Researcher: The target is a DsrE family protein, with this sequence: MGRQLPRADVLLAVMGGPHVNDTVTSAVRLAQALLERGATVQIWTCGHATGLTKQSLGGSKPRNLENWEYDYPSSAMLAKELLDSFPEQLTWYSCRFCTEERGSQPHIEQIRLRPPFKFTEHLDAVDNALFLGVC

The starting design is an 83-residue minibinder: GPPIEFAIRHAIPESPEAVYRAFKSLNQSVLLMSIRKERDESGRPIIAVRLPVPRDIDEGLLERRIEEFRALMGPGESEVRRV

Predicted starting complex, target first:
Amino acid sequence: MGRQLPRADVLLAVMGGPHVNDTVTSAVRLAQALLERGATVQIWTCGHATGLTKQSLGGSKPRNLENWEYDYPSSAMLAKELLDSFPEQLTWYSCRFCTEERGSQPHIEQIRLRPPFKFTEHLDAVDNALFLGVC
Amino acid sequence: GPPIEFAIRHAIPESPEAVYRAFKSLNQSVLLMSIRKERDESGRPIIAVRLPVPRDIDEGLLERRIEEFRALMGPGESEVRRV
């Protein structure tokens, strides 16, 4: 009858910091490689990283002068595409307090909010945790 | 050349917030770290951290970051070694 976090092989945690967009892209690429090898993966975002899955980011990055003709996917679209591709292997959690503090809501529908004082439950649910820091 | 690695072993603090704060602090200062829950020689649960770092790392800065991590984790047995 009780609820427990599903087990996963790996937790990928992104806690924020400078260059958080690049860190999330790296986390998505690493997650994709793990998922393609059959692993189960949890992603955890906190700090500024919670902003990278906001619905308001839409499907594409803002254009810039050097790449005006190119339409690159937003971080939210990258996350959505990964979650849609691996719905039985990937779960994406975001810190509820950081989300509220930074106004990162609403997230795309697939993001699950979790309180940070339960973070050790996520560590308990995985074999290994990898923390991706400032690049 | 290949990265060097530091290993940290620390008793699990009783406060879940200490674990979260300590890893959040260290993660902002270190590009990559891996974490496992293990047991020590007496069967007590510990947290084992592996930090692969570039060969040209500023070791003084790294030492300060590891000491900050240990302080946030709190009292309890810990060790740091180069692997």

How does it sit on the target?

Modeller: All the structures and effects on binding here are computed, not measured. The binder's second strand runs along a target strand, with backbone hydrogen bonds from binder Met33 and Ile35 to target Phe131 and Ala129. Binder Leu31 extends the pairing to target Gly133. At the other end, binder Arg36 hydrogen-bonds to target Asn128, and binder Lys37 forms a salt bridge with target Asp124.

The binder's first helix covers a mostly hydrophobic surface. Its Tyr20 lies among target Met15, Trp44, Cys46, Pro116 and Phe119, and its Phe23 rests on target Phe131.

Researcher: What does N27Y do in that helix?

Modeller: Predicted affinity is about the same. Binder Asn27 touches target Met15. Tyrosine keeps that contact, hydrogen-bonds to the methionine's backbone and reaches target Phe131, but these additions bring no clear benefit. The starting design remains the template, the best design so far, on which each variant is built and judged.

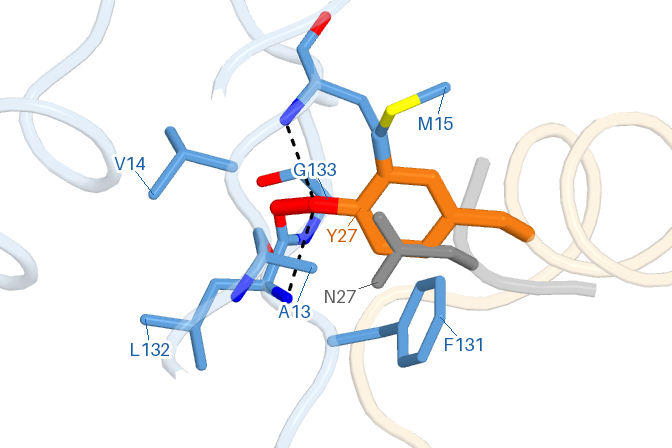
N27Y near target Met15 and Phe131, with the old side chain in gray, the new one in orange and target residues in blue. In every panel, a dashed line is a polar contact in that particular model; the text goes by what most predictions agree on, which may be fewer bonds.

Researcher: And Y20R/L31E, in the helix and the following loop?

Modeller: The pair is predicted to weaken binding, and the variant cannot be placed reliably on the target. Both changes put charge where the binder made largely nonpolar contacts, at the pocket around target Trp44 and beside target Gly133. Either could be responsible.

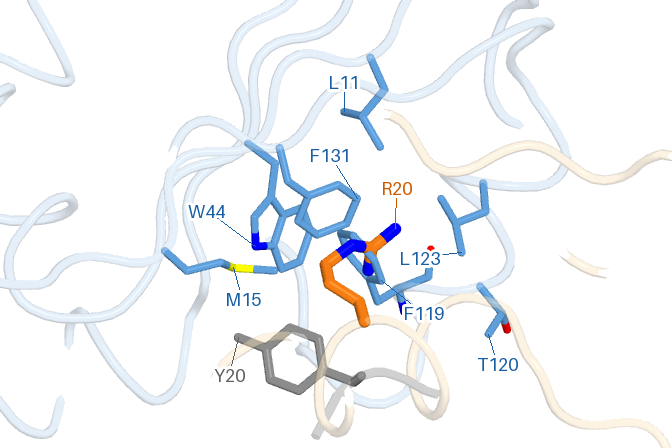
Y20R, with the variant laid onto the earlier design's pose, near target Met15, Trp44 and Phe119.

Researcher: What about Y20F alone?

Modeller: It is expected to be neutral. Phenylalanine loses touch with target Met15 but still meets Trp44, Cys46, Pro116 and Phe119 in the pocket. In this design, the aromatic ring seems sufficient without its hydroxyl.

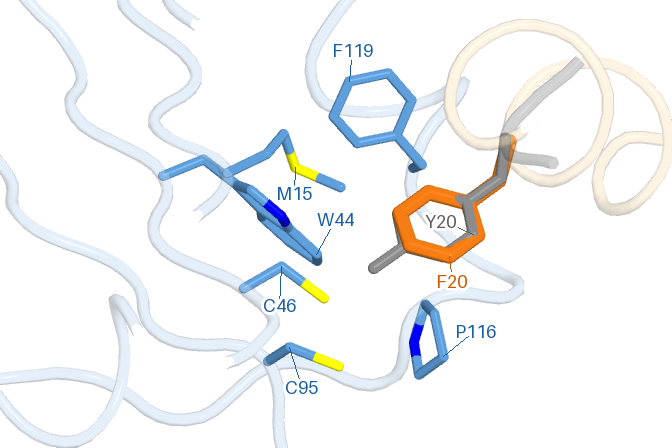
Y20F among target Met15, Trp44, Cys46, Pro116 and Phe119.

Researcher: How does N27A/K37P fare?

Modeller: Predicted binding hardly moves. Binder Ala27 touches target Phe131 instead of Met15, and binder Pro37 gives up the salt bridge to target Asp124. Elsewhere, binder Leu32 gains contact with target Leu130, while binder Tyr20 loses target Met15. The salt bridge may be dispensable here, or its loss may be offset.

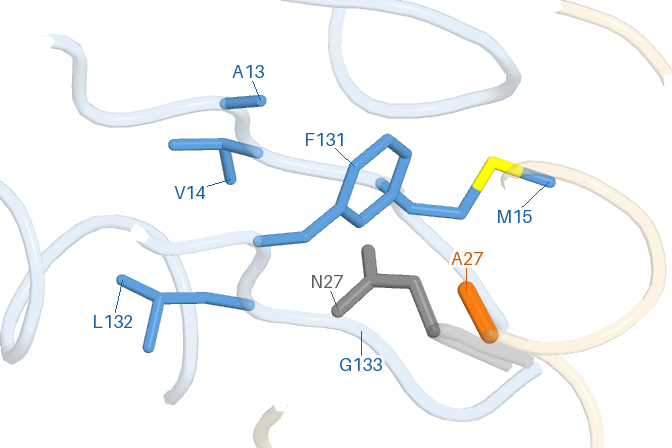
N27A beside target Met15 and Phe131.

Researcher: And L31M/I35W, in the loop and second strand?

Modeller: Together they leave predicted affinity level. Both positions keep their backbone hydrogen bonds. Binder Met31 lies against target Val134 and Cys135 rather than Gly133, and binder Trp35 spreads from target Phe131 onto Leu123 and Ala129. There appears to be room for these hydrophobic side chains, without a net reward.

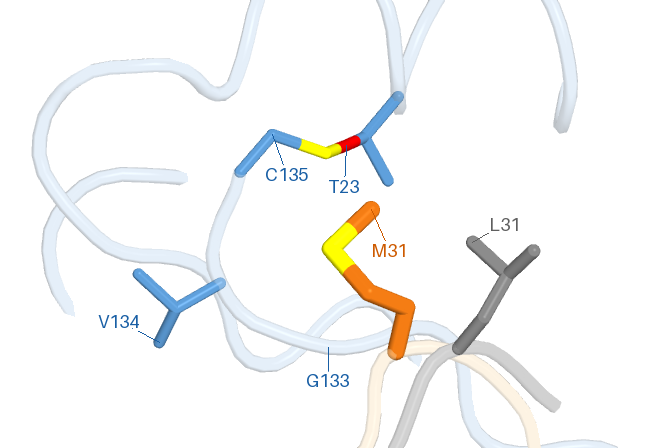
L31M near target Gly133, Val134 and Cys135.

Researcher: What happens with L32I, in the second strand?

Modeller: Binding is predicted to hold steady. Binder Leu32 only grazes target Phe131 and Leu132, and isoleucine is similarly peripheral, near target Leu130 and Phe131. The two have the same size and similar hydrophobicity, which probably explains the tolerance.

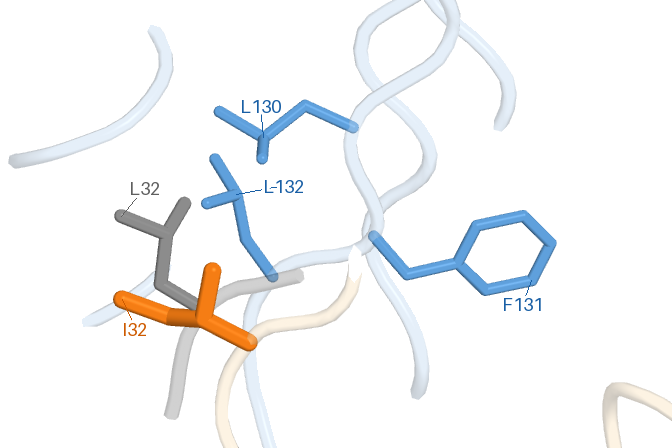
L32I alongside target Leu130, Phe131 and Leu132.

Researcher: What about F23I/M33I, in the helix and second strand?

Modeller: Predicted affinity increases, and this becomes the template. Binder Ile23 still rests on target Phe131, while binder Ile33 keeps the backbone bond to it but loses methionine's packing. Binder Lys24 now reaches target Cys46, and binder Lys37 reaches target Leu123. The more compact side chains may let the binder settle differently, though this variant cannot separate their effects.

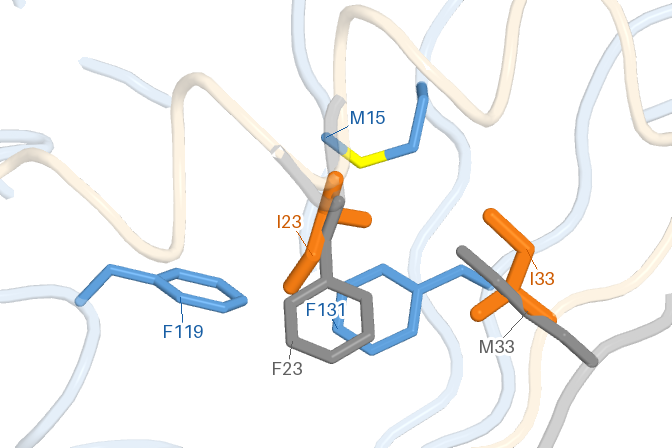
F23I and M33I near target Met15, Phe119 and Phe131.

Researcher: And N27H on that template?

Modeller: It is predicted to strengthen binding and is carried forward. In this background, binder Asn27 touches target Phe131. Histidine also reaches target Leu132, Gly133 and Cys135, hydrogen-bonding to the backbones of Leu132 and Gly133, while its own backbone bonds to that of Cys135. A small ring that can donate and accept hydrogen bonds plausibly suits the exposed backbone of the target's tail.

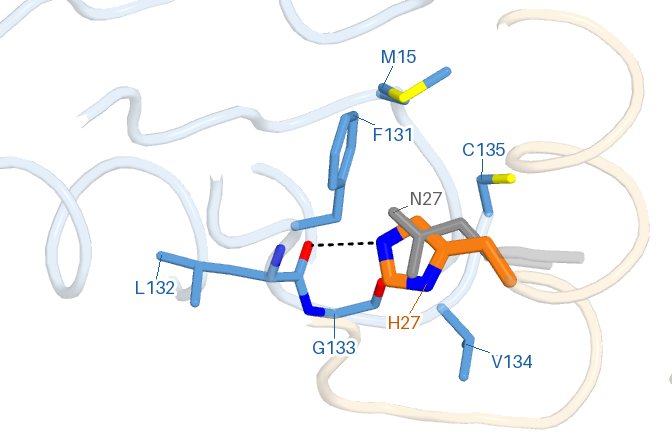
N27H beside target Phe131, Leu132, Gly133 and Cys135.

Researcher: What if I33M restores the methionine?

Modeller: No real change in affinity is predicted, so the template keeps Ile33. Methionine regains packing against target Phe131 and binder Ile23 reaches target Phe119, but binder His27 loses its bonds to target Leu132 and Cys135. This hints that F23I mattered more in the earlier pair, although the background now differs.

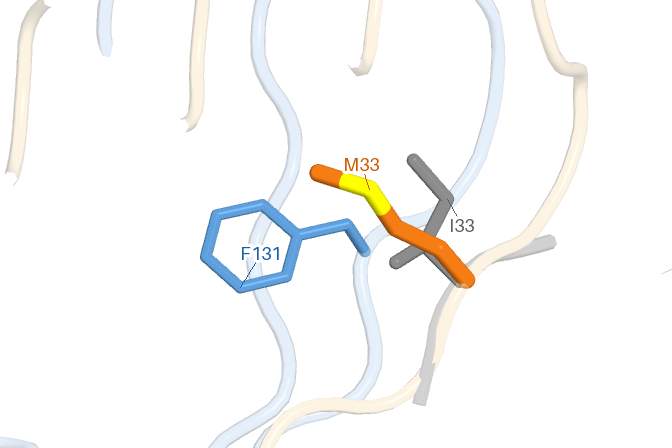
I33M next to target Phe131.

Researcher: How about Y20F/Q28R, both in the helix?

Modeller: Predicted affinity decreases sharply. In this template, binder Tyr20 hydrogen-bonds to target Trp44, and phenylalanine loses both that bond and contact with target Pro116. Binder position 28 only brushes the target's tail, before and after. Binder His27 also loses its bonds to target Leu132 and Gly133, and binder Val19 leaves target Thr120. Since Y20F was neutral earlier, the hydroxyl may matter more now, or the arginine may be costly.

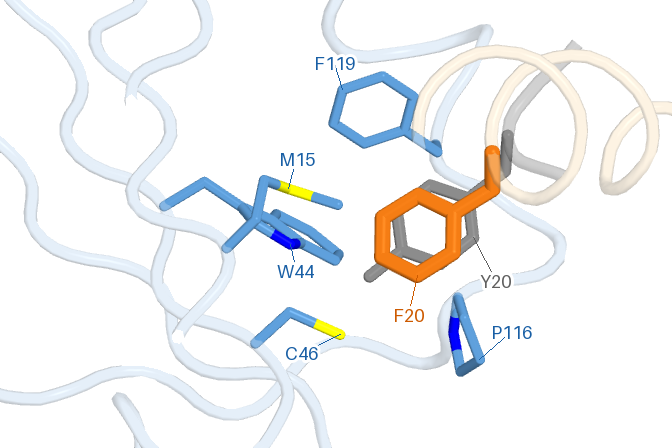
Y20F with target Met15, Trp44, Cys46, Pro116 and Phe119.

Researcher: And Y20E by itself?

Modeller: That is expected to hurt badly, and no dependable bound arrangement emerges. Glutamate replaces the ring filling the pocket around target Trp44 and Phe119 with a charge that is costly to bury. The pocket seems to favor an uncharged aromatic residue, which also fits the variant containing Y20R.

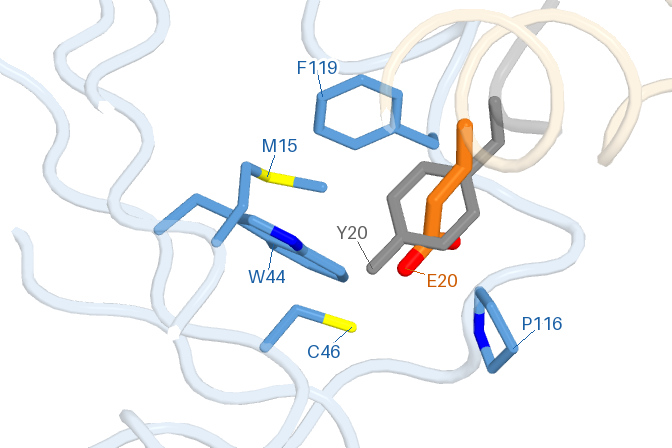
Y20E amid target Met15, Trp44 and Phe119.

Researcher: What does Q28I/R36H do?

Modeller: It is predicted to weaken binding greatly. In the template, binder Gln28 skims target Val134 and Cys135, and binder Arg36 lies against target Asn128. The variant's placement is too uncertain for contacts to explain the loss or assign it to either change.

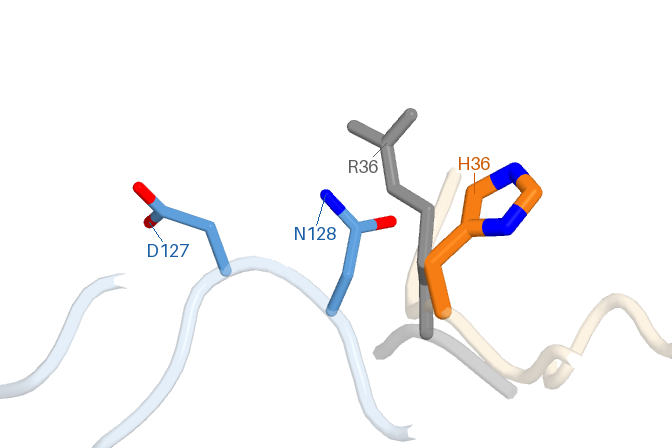
R36H near target Asp127 and Asn128.

Researcher: And K37R, in the second strand?

Modeller: Predicted affinity decreases. Arginine preserves the salt bridge to target Asp124 but loses lysine's contact with target Leu123. Binder Val19, Lys24 and Leu32 gain contacts, yet binder His27 loses its bonds to target Leu132 and Cys135. The bulkier charged group may shift the binder enough to disturb the other end of the interface.

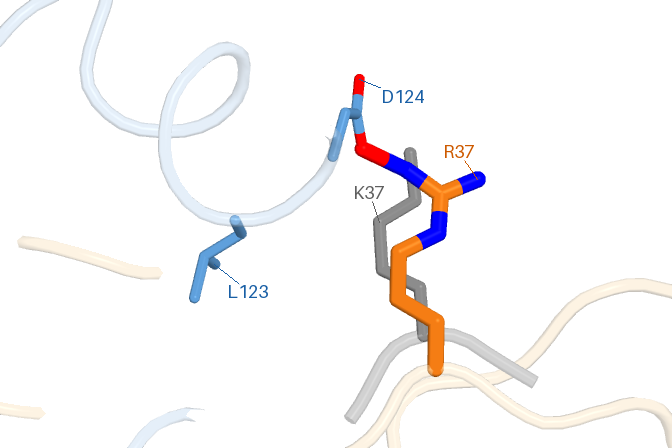
K37R beside target Leu123 and Asp124.

Researcher: What about L31R/K37T?

Modeller: A large decrease in affinity is predicted, with no trustworthy model of the complex. Arginine brings charge to where binder Leu31 lay against target Gly133 and Val134, and threonine cannot form a salt bridge with target Asp124. Both ends of the strand pairing could suffer, but their shares are unknown.

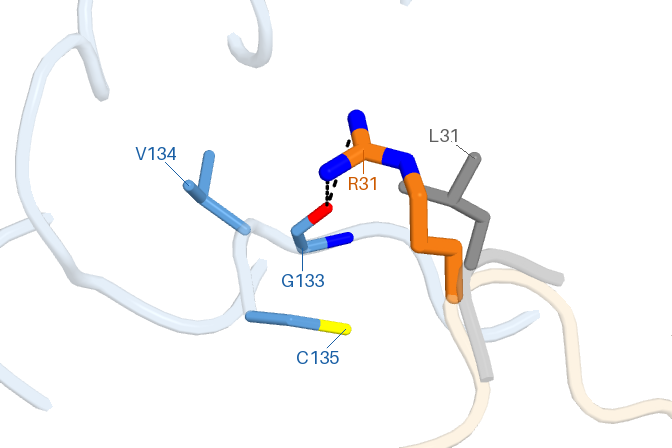
L31R by target Gly133, Val134 and Cys135.

Researcher: How does L32E compare with the template?

Modeller: It is expected to hurt binding. Like leucine, glutamate scarcely meets the target's strand, although binder His27 loses its packing against target Leu132. Direct contacts explain little here. Glutamate may support the binder's own strand less well than leucine or isoleucine.

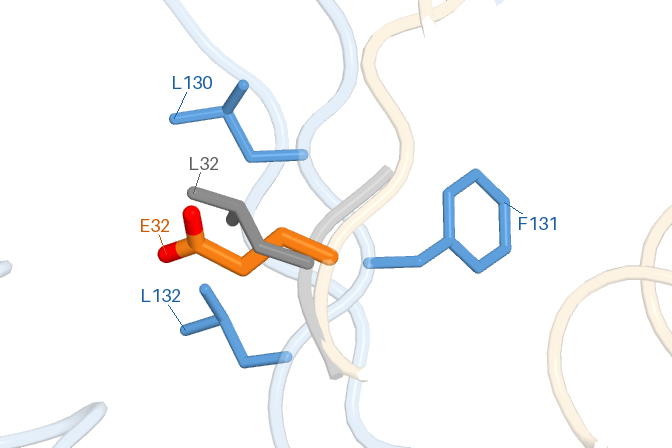
L32E alongside target Leu130, Phe131 and Leu132.

Researcher: And F6Y/I23M, in the first strand and the helix?

Modeller: Binding is predicted to weaken substantially. Binder position 6 has no lasting target contact with either residue, and binder Met23 still meets target Phe131. Binder Arg36 gains a hydrogen bond to target Asn128, but binder Tyr20 loses target Met15 and its bond to Trp44, and binder His27 loses its bond to target Leu132. Either change might alter how the helix sits.

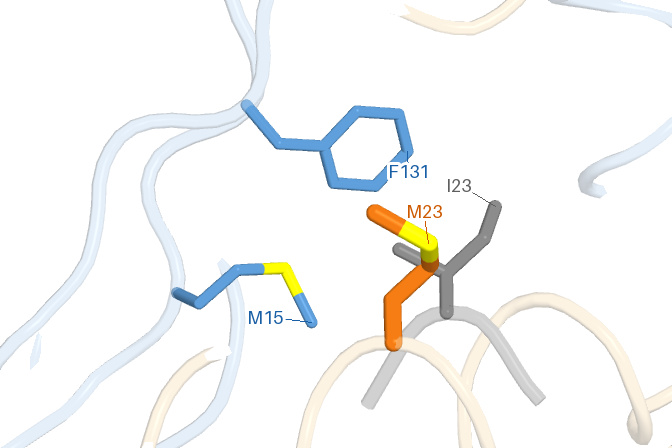
I23M near target Met15 and Phe131.

Researcher: What does I47Y do, in the third strand?

Modeller: It is expected to help binding, and it joins the template. Binder Ile47 makes no consistent target contact, whereas tyrosine reaches target Leu123. Binder Val19 moves from target Thr120 to that same leucine, and binder Arg36 hydrogen-bonds to target Asn128. Covering the leucine's hydrophobic surface may outweigh the lost contact of binder Lys24 with target Met15 and the lost bond from binder His27 to target Leu132.

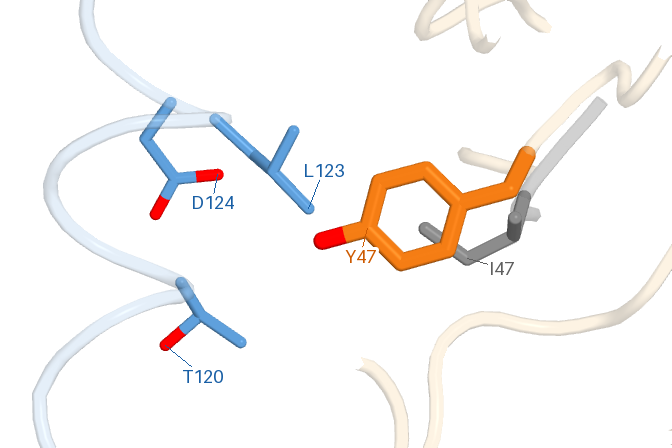
I47Y near target Thr120, Leu123 and Asp124.

Researcher: And L32A?

Modeller: Predicted affinity decreases steeply. Both residues merely skirt the target's strand, so local contacts do not account for it, though binder Tyr20 loses its bond to target Trp44. With isoleucine tolerated and glutamate unfavorable in earlier templates, a bulky hydrophobic side chain here may help hold the binder in shape.

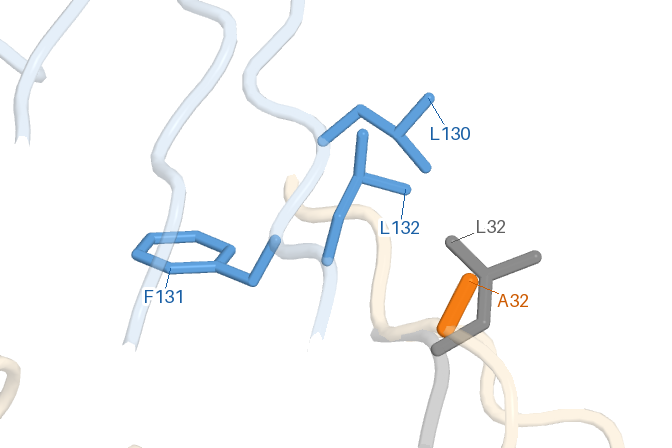
L32A next to target Leu130, Phe131 and Leu132.

Researcher: Which design comes out best overall?

Modeller: The one carrying F23I/N27H/M33I/I47Y. Its predicted binding is far stronger than the starting design's, and its interface is modelled with confidence. Its sequence is: GPPIEFAIRHAIPESPEAVYRAIKSLHQSVLLISIRKERDESGRPIYAVRLPVPRDIDEGLLERRIEEFRALMGPGESEVRRV

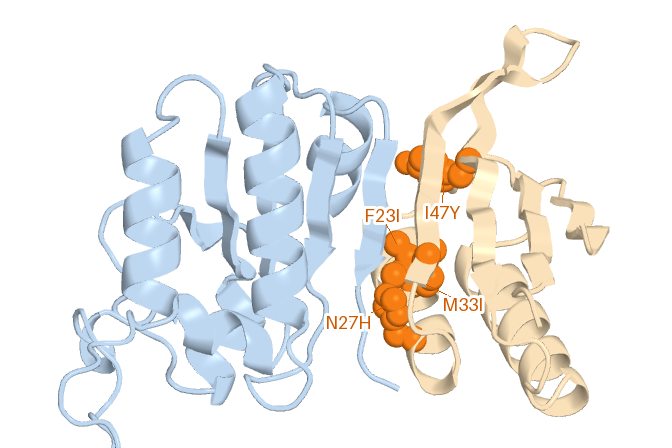
The whole final complex, with the target in pale blue, the binder in pale orange and side chains that differ from the start as orange spheres.

Researcher: So what does this target want from a binder?

Modeller: The predictions favor backbone pairing from binder positions 31, 33 and 35 to target Gly133, Phe131 and Ala129, with hydrophobic side chains at binder 23, 33 and 35 around target Phe131. On the binder's helix, they favor an aromatic residue at 20, most safely tyrosine, for the target's Trp44 pocket, and histidine at 27 against the target's tail. Tyrosine at binder 47 covers target Leu123, and lysine is preferred to arginine at binder 37, opposite target Asp124.

They disfavor charge at binder 20, and alanine or glutamate at binder 32, even though that position hardly touches the target. The binder's Phe6, Gln28, Leu31 and Arg36 are prudent to keep, although the losses involving them all come from paired changes.